Fitting a minibinder to the helical face of FliS

How does a small protein cover an oily patch while also accommodating the charges around it? That was the problem posed by FliS, a flagellar export chaperone from a Chloroflexota bacterium. Its site combined leucines, a valine and a phenylalanine with both acidic and basic side chains. All structures and outcomes here came from computation, and remain plausible but untested predictions.

The target sequence: MAPVPYYAYARAQATTSSQAELAVLLYRGAVRFAAKARIQLSSRDLEGTHKSLLRAQEVLVELMIGFKPGSDQFSQDLFGLHNYIYERLYEANIRKDVAPLDEALRHLRELLETWESISLPPSARPAAASVVSIDRHC

The starting binder, 74 residues long: LEEFRALLARLHEVYKKLMAKGHMNEAATVARLIAMFESDGKELEAGGTESEIKELTDFLKAIVEFFEKFLANN

The two are predicted to dock like this:
Amino acid sequence: MAPVPYYAYARAQATTSSQAELAVLLYRGAVRFAAKARIQLSSRDLEGTHKSLLRAQEVLVELMIGFKPGSDQFSQDLFGLHNYIYERLYEANIRKDVAPLDEALRHLRELLETWESISLPPSARPAAASVVSIDRHC
Amino acid sequence: LEEFRALLARLHEVYKKLMAKGHMNEAATVARLIAMFESDGKELEAGGTESEIKELTDFLKAIVEFFEKFLANN
């Protein structure tokens, strides 16, 4: 299967490792809270489910603020995906329903894996060793 | 809980340093994160479990360490 071109574009947009590193931290937090909520829902801990989903939703709000839609297609698509995940988490919490929660988790785990691969050295080296010239400023 | 408060105090220091160096976008992000952690911390003081406190503390620690590293490099 071809790699996801959308995430390859995200890598080009986030030329600084600090921006990608922060995104990884935020996605990791959202996955942890949503995954905890899923376990809590399975054991009928509705109060815990509610708290964990609210925390996951708070992280999604931070992602949407941090990745504001601009004029480029990537920023608009990423914002739309973040908003969709937020809606899934919201519906999971309102309905206490595993189905939208599992859908949100799937997207969050995919995003986390993609952003982790961007912030880690690609099988070869850190970005400082990439073939892309960093001296556009001559 | 004491570790959480210490980390949150460190995040406040990070905010001040970001403002002083002119990193306004990062400072705005940290300000919103502070508000989030303060709100969640207040609820944990009211009735959080040790497991919930540890998870939030670990997340806060990662955030603080990220921005402290950012300041050291910028």
């Amino acid at each position: 299967m071809a790699p996801v071109p959308y995430y390859a574009y995200a890598r080009a947009q986030a030329t600084t490792s600090s921006q990608a590193e922060l995104a990884v931290l935020l996605y990791r937090g959202a996955v942890r809270f949503a995954a905890k909520a899923r376990i809590q829902l399975s054991s009928r801990d509705l109060e815990g489910t509610h708290k964990s989903l609210l925390r996951a939703q708070e992280v999604l709000v931070e992602l949407m603020i941090g990745f504001k839609p601009g004029s480029d297609q990537f920023s608009q698509d990423l914002f739309g995906l973040h908003n969709y995940i937020y809606e899934r988490l919201y519906e999971a919490n309102i309905r206490k329903d595993v189905a939208p929660l599992d859908e949100a988790l799937r997207h969050l785990r995919e995003l986390l894996e993609t952003w982790e691969s961007i912030s880690l050295p690609p099988s070869a080296r850190p970005a400082a060793a990439s073939v892309v010239s960093i001296d556009r400023h001559c | 809980l004491e570790e959480f408060r210490a980390l949150l105090a460190r995040l406040h220091e990070v905010y001040k340093k970001l403002m002083a160096k002119g990193h306004m976008n990062e400072a705005a992000t940290v300000a919103r994160l502070i508000a989030m952690f303060e709100s969640d911390g207040k609820e944990l003081e009211a009735g959080g479990t040790e497991s919930e406190i540890k998870e939030l503390t670990d997340f806060l620690k990662a955030i603080v360490e990220f921005f402290e590293k950012f300041l050291a490099n910028n």

The binder met the target with its second and third helices. Binder F59, A62, I63, F66 and F67 covered a patch including target L22, L25, F33 and V59, with salt bridges around it. Every swap was made in the binder, on the best design so far.

The first mutant combined M36K, L44Q, F66N and K69N. Binder M36 had rested against target E58, F66 against S18, E21, L22 and L25, and K69 had paired with E21, while L44 had no lasting contact. Judged against the starting design, the set conferred greatly diminished predicted binding. No reliable pose emerged. Losing a ring and a salt bridge together could explain that, but no single swap could be blamed.

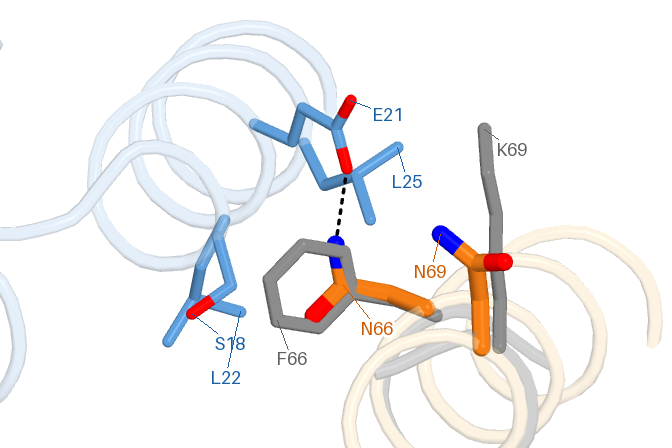
F66N and K69N near target S18, E21, L22 and L25, with old side chains in gray, new ones in orange and target residues in blue. These views use one predicted model apiece and draw its polar contacts as dashes; the text follows the consensus of the predictions, so the two can differ.

Next, E52K reversed a charge on the third helix, where the glutamate had only grazed target K36. With E52K, the binder was predicted to bind less avidly. Its placement became uncertain, perhaps because the lysine was repelled by target K36, K51 and R55.

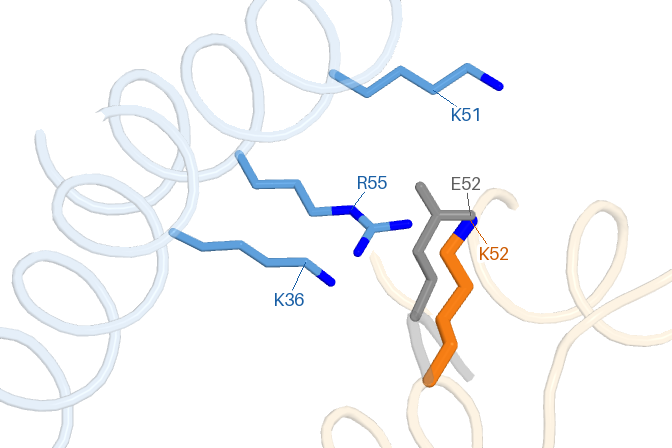
E52K near target K36, K51 and R55.

R32K, E52D, E55Y and K69P came together. Binder R32 had paired with target E62 and touched I65, E52 and E55 had met target K36, and K69 had bridged to E21. Think of this set as a large predicted downgrade to binding. The model could not place it with confidence. Several charge pairs were disturbed at once, and proline tends to break helices, so the cause stayed unresolved.

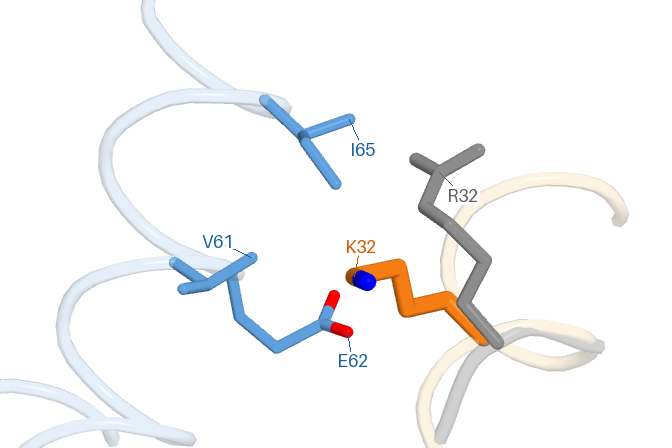
R32K near target V61, E62 and I65, with the mutant laid onto the earlier design's pose.

R32V then changed only the binder arginine that reached target E62 and I65. Judged against the best design so far, it conferred sharply diminished predicted binding. Again there was no trustworthy pose. Valine is short, uncharged and a poor helix former, so it probably could replace neither the arginine's reach nor its salt bridge.

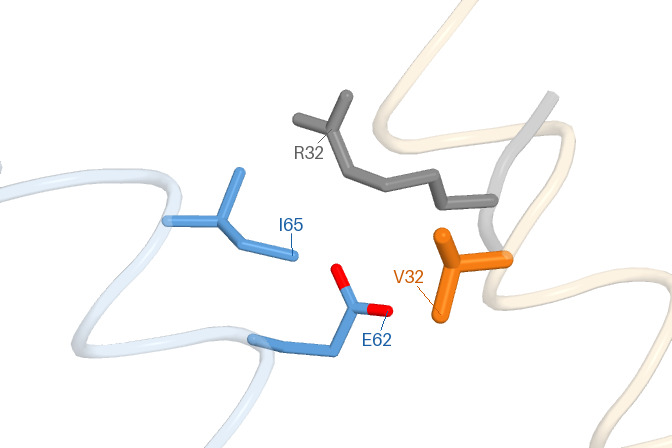
R32V near target E62 and I65.

F66R replaced the ring lying against target S18, E21, L22 and L25. With F66R, the binder was expected to bind much as before. The arginine touched S18 and L25 and hydrogen-bonded to the side chain and backbone of S18. Those polar contacts may have offset the packing lost at E21 and L22.

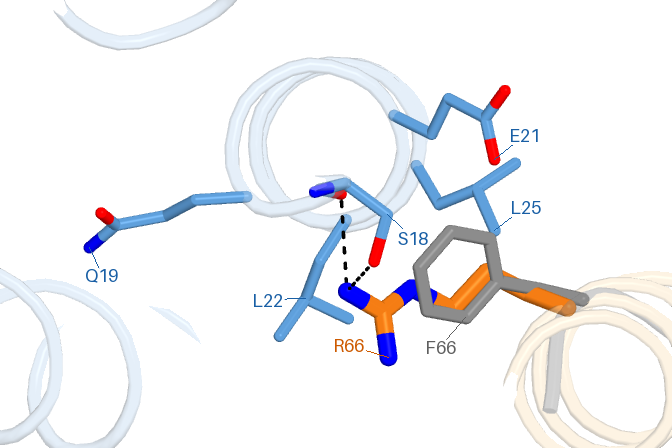
F66R near target S18, Q19, E21, L22 and L25.

F66H put a smaller, more polar ring in place of the same phenylalanine. Think of F66H as a predicted upgrade to binding, and it was carried forward. Histidine kept the contacts with target S18, E21, L22 and L25, so the contacts alone did not explain the gain. Perhaps it suited this half-polar edge by offering both a ring, like phenylalanine, and polarity, like arginine.

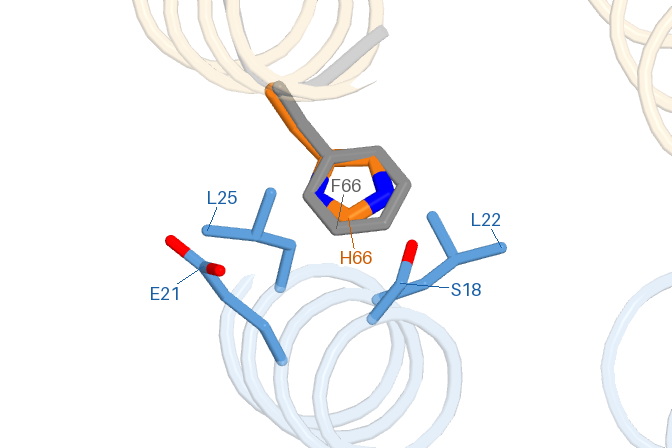
F66H near target S18, E21, L22 and L25.

D40G removed an aspartate that paired with target R55 but also sat near the like charge of target E58. Judged against the best design so far, it conferred essentially no change in predicted binding. Glycine only brushed R55, while binder R32 gained packing against target E62. An attraction and a repulsion had vanished together, and may have roughly cancelled.

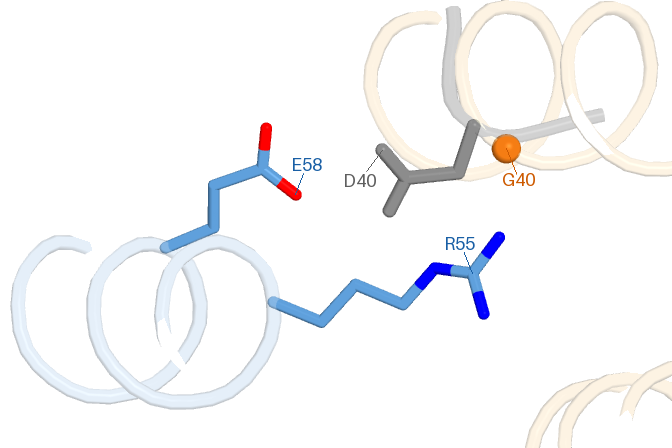
D40G near target R55 and E58.

F67W enlarged the ring resting on target L22. With F67W, the binder was predicted to hold the target less avidly. Tryptophan made only glancing contact with L22, suggesting that its broad double ring could not settle where the single ring had.

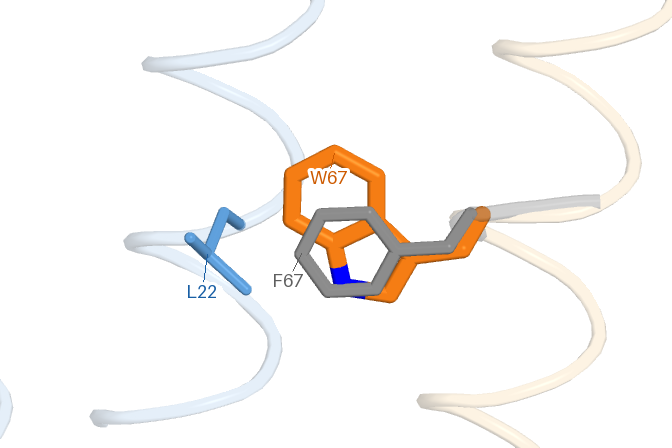
F67W near target L22.

D40W returned to the aspartate beside target R55 and E58. Think of D40W as a large predicted upgrade to binding, and it joined F66H in the best design so far. Tryptophan lay against target F33, R55 and E58 and hydrogen-bonded to E58. Elsewhere, binder E52 paired with target R55, L56 reached F33 and R32 pressed against E62, although binder E55 lost its packing on target K36. Since glycine had changed little, the gain probably came from what tryptophan added: a broad surface and a ring NH able to donate a hydrogen bond.

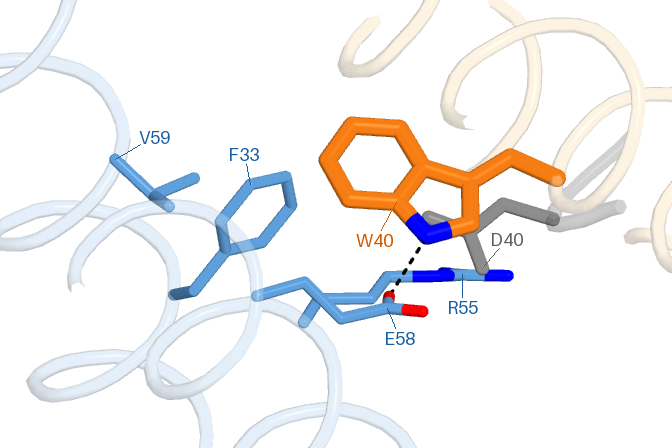
D40W near target F33, R55, E58 and V59.

E55D shortened an acid that touched target F33 and paired with target K36. Judged against the best design so far, it conferred no clear change in predicted binding, and was set aside. Aspartate gave up F33 but bridged to both target R32 and K36, and binder S51 gained a hydrogen bond to K36. This looked like an even trade of packing for polar contacts.

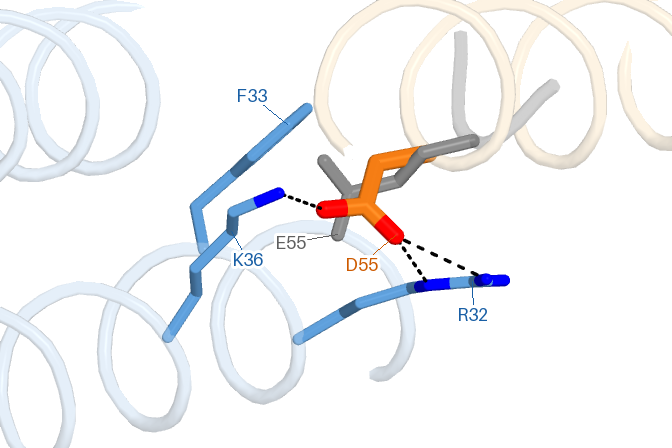
E55D near target R32, F33 and K36.

The next mutant carried L33N, W40Q, L56Y and F59N. Binder L33 had touched target E62, W40 had met F33, R55 and E58, L56 had met F33 and R55, and F59 had covered L26, G29, F33 and V59. With these swaps, the binder was predicted to bind far less avidly. No dependable pose was found. Small amides had replaced much of the hydrophobic center, a likely cause, though the individual effects were inseparable.

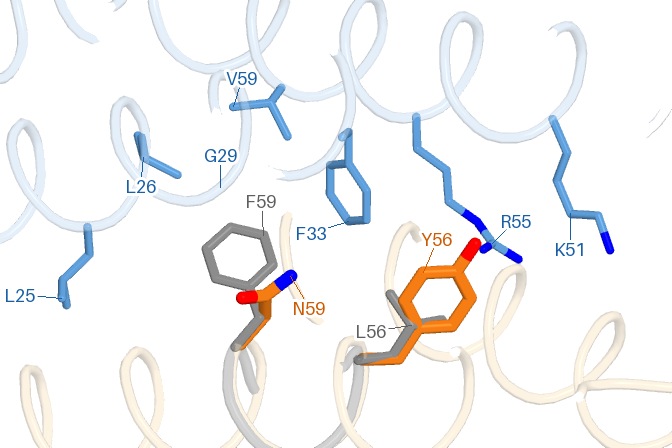
F59N and L56Y near target L25, L26, G29, F33, K51, R55 and V59, with the mutant laid onto the earlier design's pose.

K42A trimmed a second-helix lysine that had no persistent target contact. Think of K42A as neutral for predicted binding. Alanine made no contact either, presumably because the position lay outside the interface.

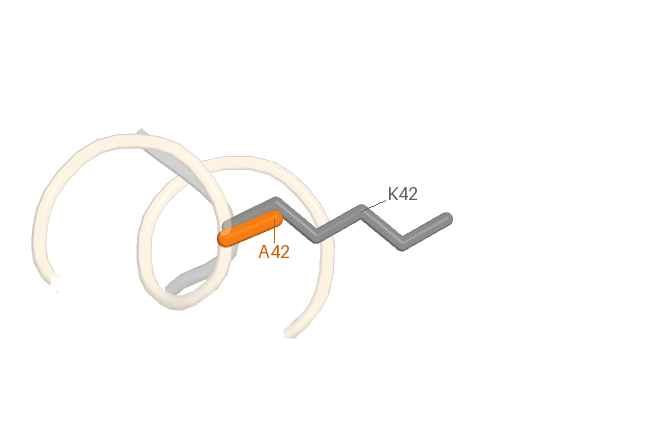
K42A, with no target residue close enough to draw.

E43Y replaced a glutamate paired with target R55. Judged against the best design so far, it conferred diminished predicted binding. Tyrosine scarcely reached R55, so a salt bridge had apparently been surrendered for little in return.

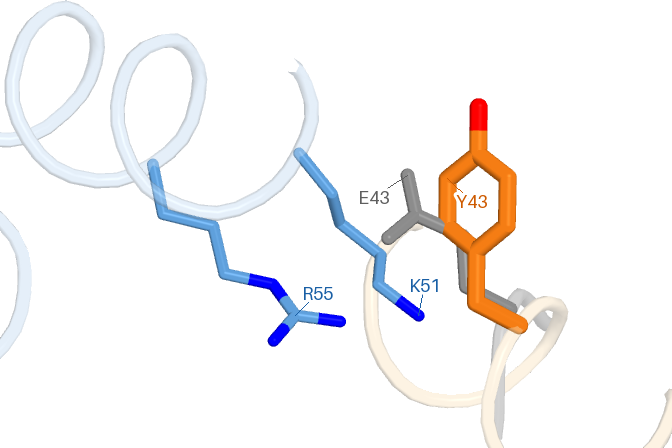
E43Y near target K51 and R55.

H12K changed a first-helix residue with no regular target contact. With H12K, the binder was expected to bind about as before. The lysine also stayed clear of the target, which probably explained the indifference.

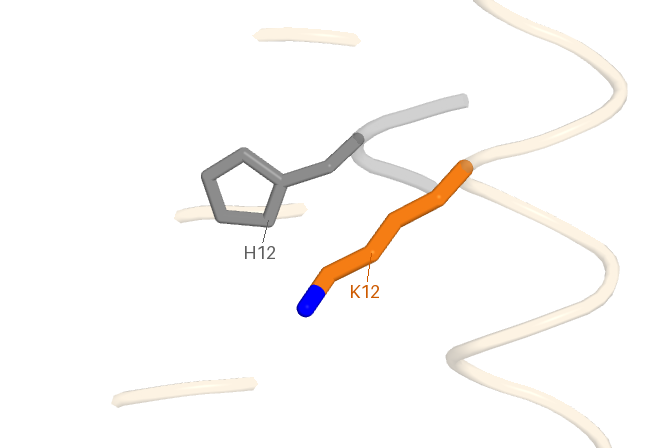
H12K, with no target residue close enough to draw.

Then came L1M, K42A, E52D and E55D together. Binder L1 and K42 had no lasting contacts, E52 paired with target K51 and R55, and E55 met target F33 and K36. Think of the combination as a predicted upgrade to binding, and all four swaps were kept. Binder D52 now bridged target K36 and R55, and D55 bridged target R32 and K36. Binder S51 hydrogen-bonded to K36 and D58 leaned on target R32, although binder K54 came near that positive charge and binder R32 lost packing against target E62. M1 and A42 remained away from the target. The shorter acids may have fitted the basic cluster better as a pair, but K42A and E55D had each been neutral alone, and neither L1M nor E52D was isolated.

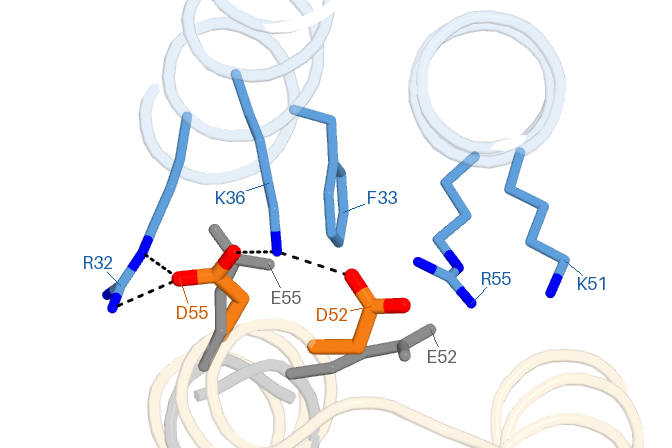
E55D and E52D near target R32, F33, K36, K51 and R55.

F67Y added a hydroxyl to the ring on target L22. Judged against the best design so far, it conferred no real change in predicted binding. Tyrosine kept the L22 contact that tryptophan had largely lost, consistent with a preference for a single ring.

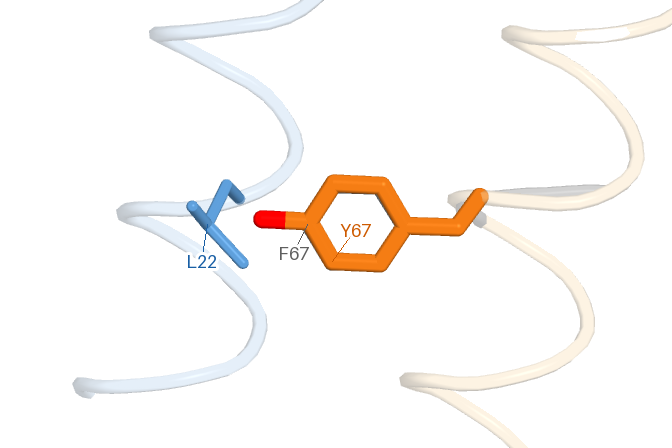
F67Y near target L22.

F70M replaced a ring touching target S18. With F70M, the binder was predicted to bind about as avidly. Methionine only skimmed S18, suggesting that this peripheral contact contributed little.

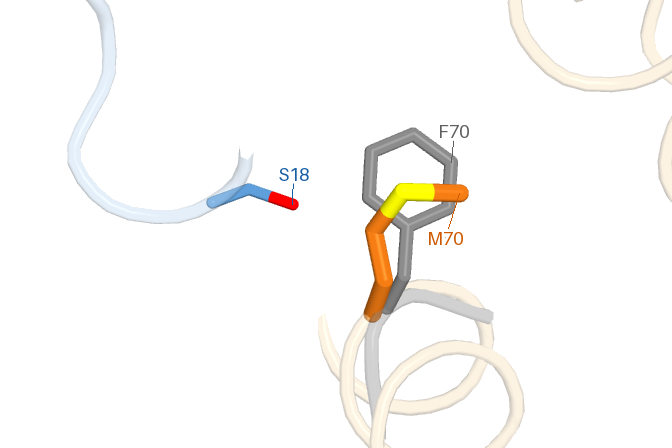
F70M near target S18.

T29Y enlarged a threonine that had lightly touched target L22 and E62. Think of T29Y as neutral for predicted binding. Tyrosine lay against target L22, E62, I65 and G66 and hydrogen-bonded to the E62 backbone, while binder R32 regained its packing against E62. The contacts did not explain why this brought no gain.

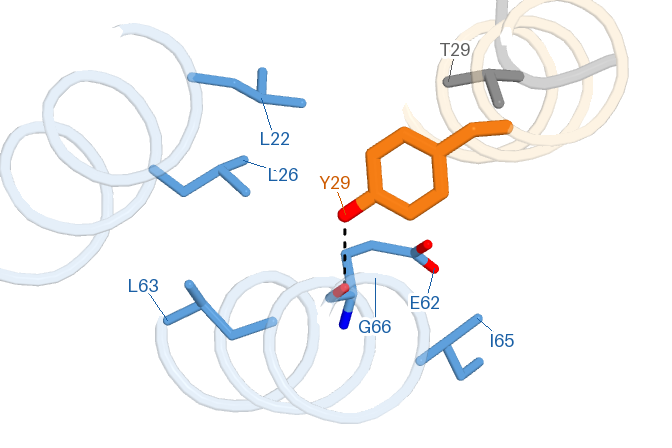
T29Y near target L22, L26, E62, L63, I65 and G66.

The best design overall carried L1M, D40W, K42A, E52D, E55D and F66H. It had a confidently modelled interface and far better predicted binding than the start.

Its sequence: MEEFRALLARLHEVYKKLMAKGHMNEAATVARLIAMFESWGAELEAGGTESDIKDLTDFLKAIVEHFEKFLANN

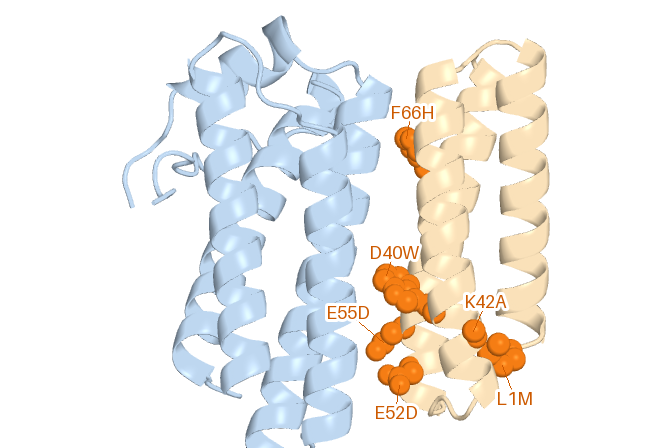
The whole final complex, with the target in pale blue, the binder in pale orange and side chains that differ from the start as orange spheres.

So what did this target want? The predictions favored a hydrophobic center, with binder L56, F59, A62 and I63 covering the patch around target L25 and F33, though none was tested alone. They favored tryptophan at binder position 40, spanning target F33, R55 and E58, histidine at 66 beside target S18 and E21, and phenylalanine or tyrosine at 67 on target L22.

Around that center, they favored complementary charge: arginine at binder position 32 for target E62, and acids at 43, 52 and 55 for target R55, K36 and R32. Binder K69 also paired with target E21, but its value was never isolated. The predictions argued against valine at 32, tyrosine at 43, lysine at 52, tryptophan at 67 and making the center polar wholesale. Binder positions 12, 29, 42 and 70 tolerated the swaps tried, and extra contacts alone did not guarantee better predicted binding.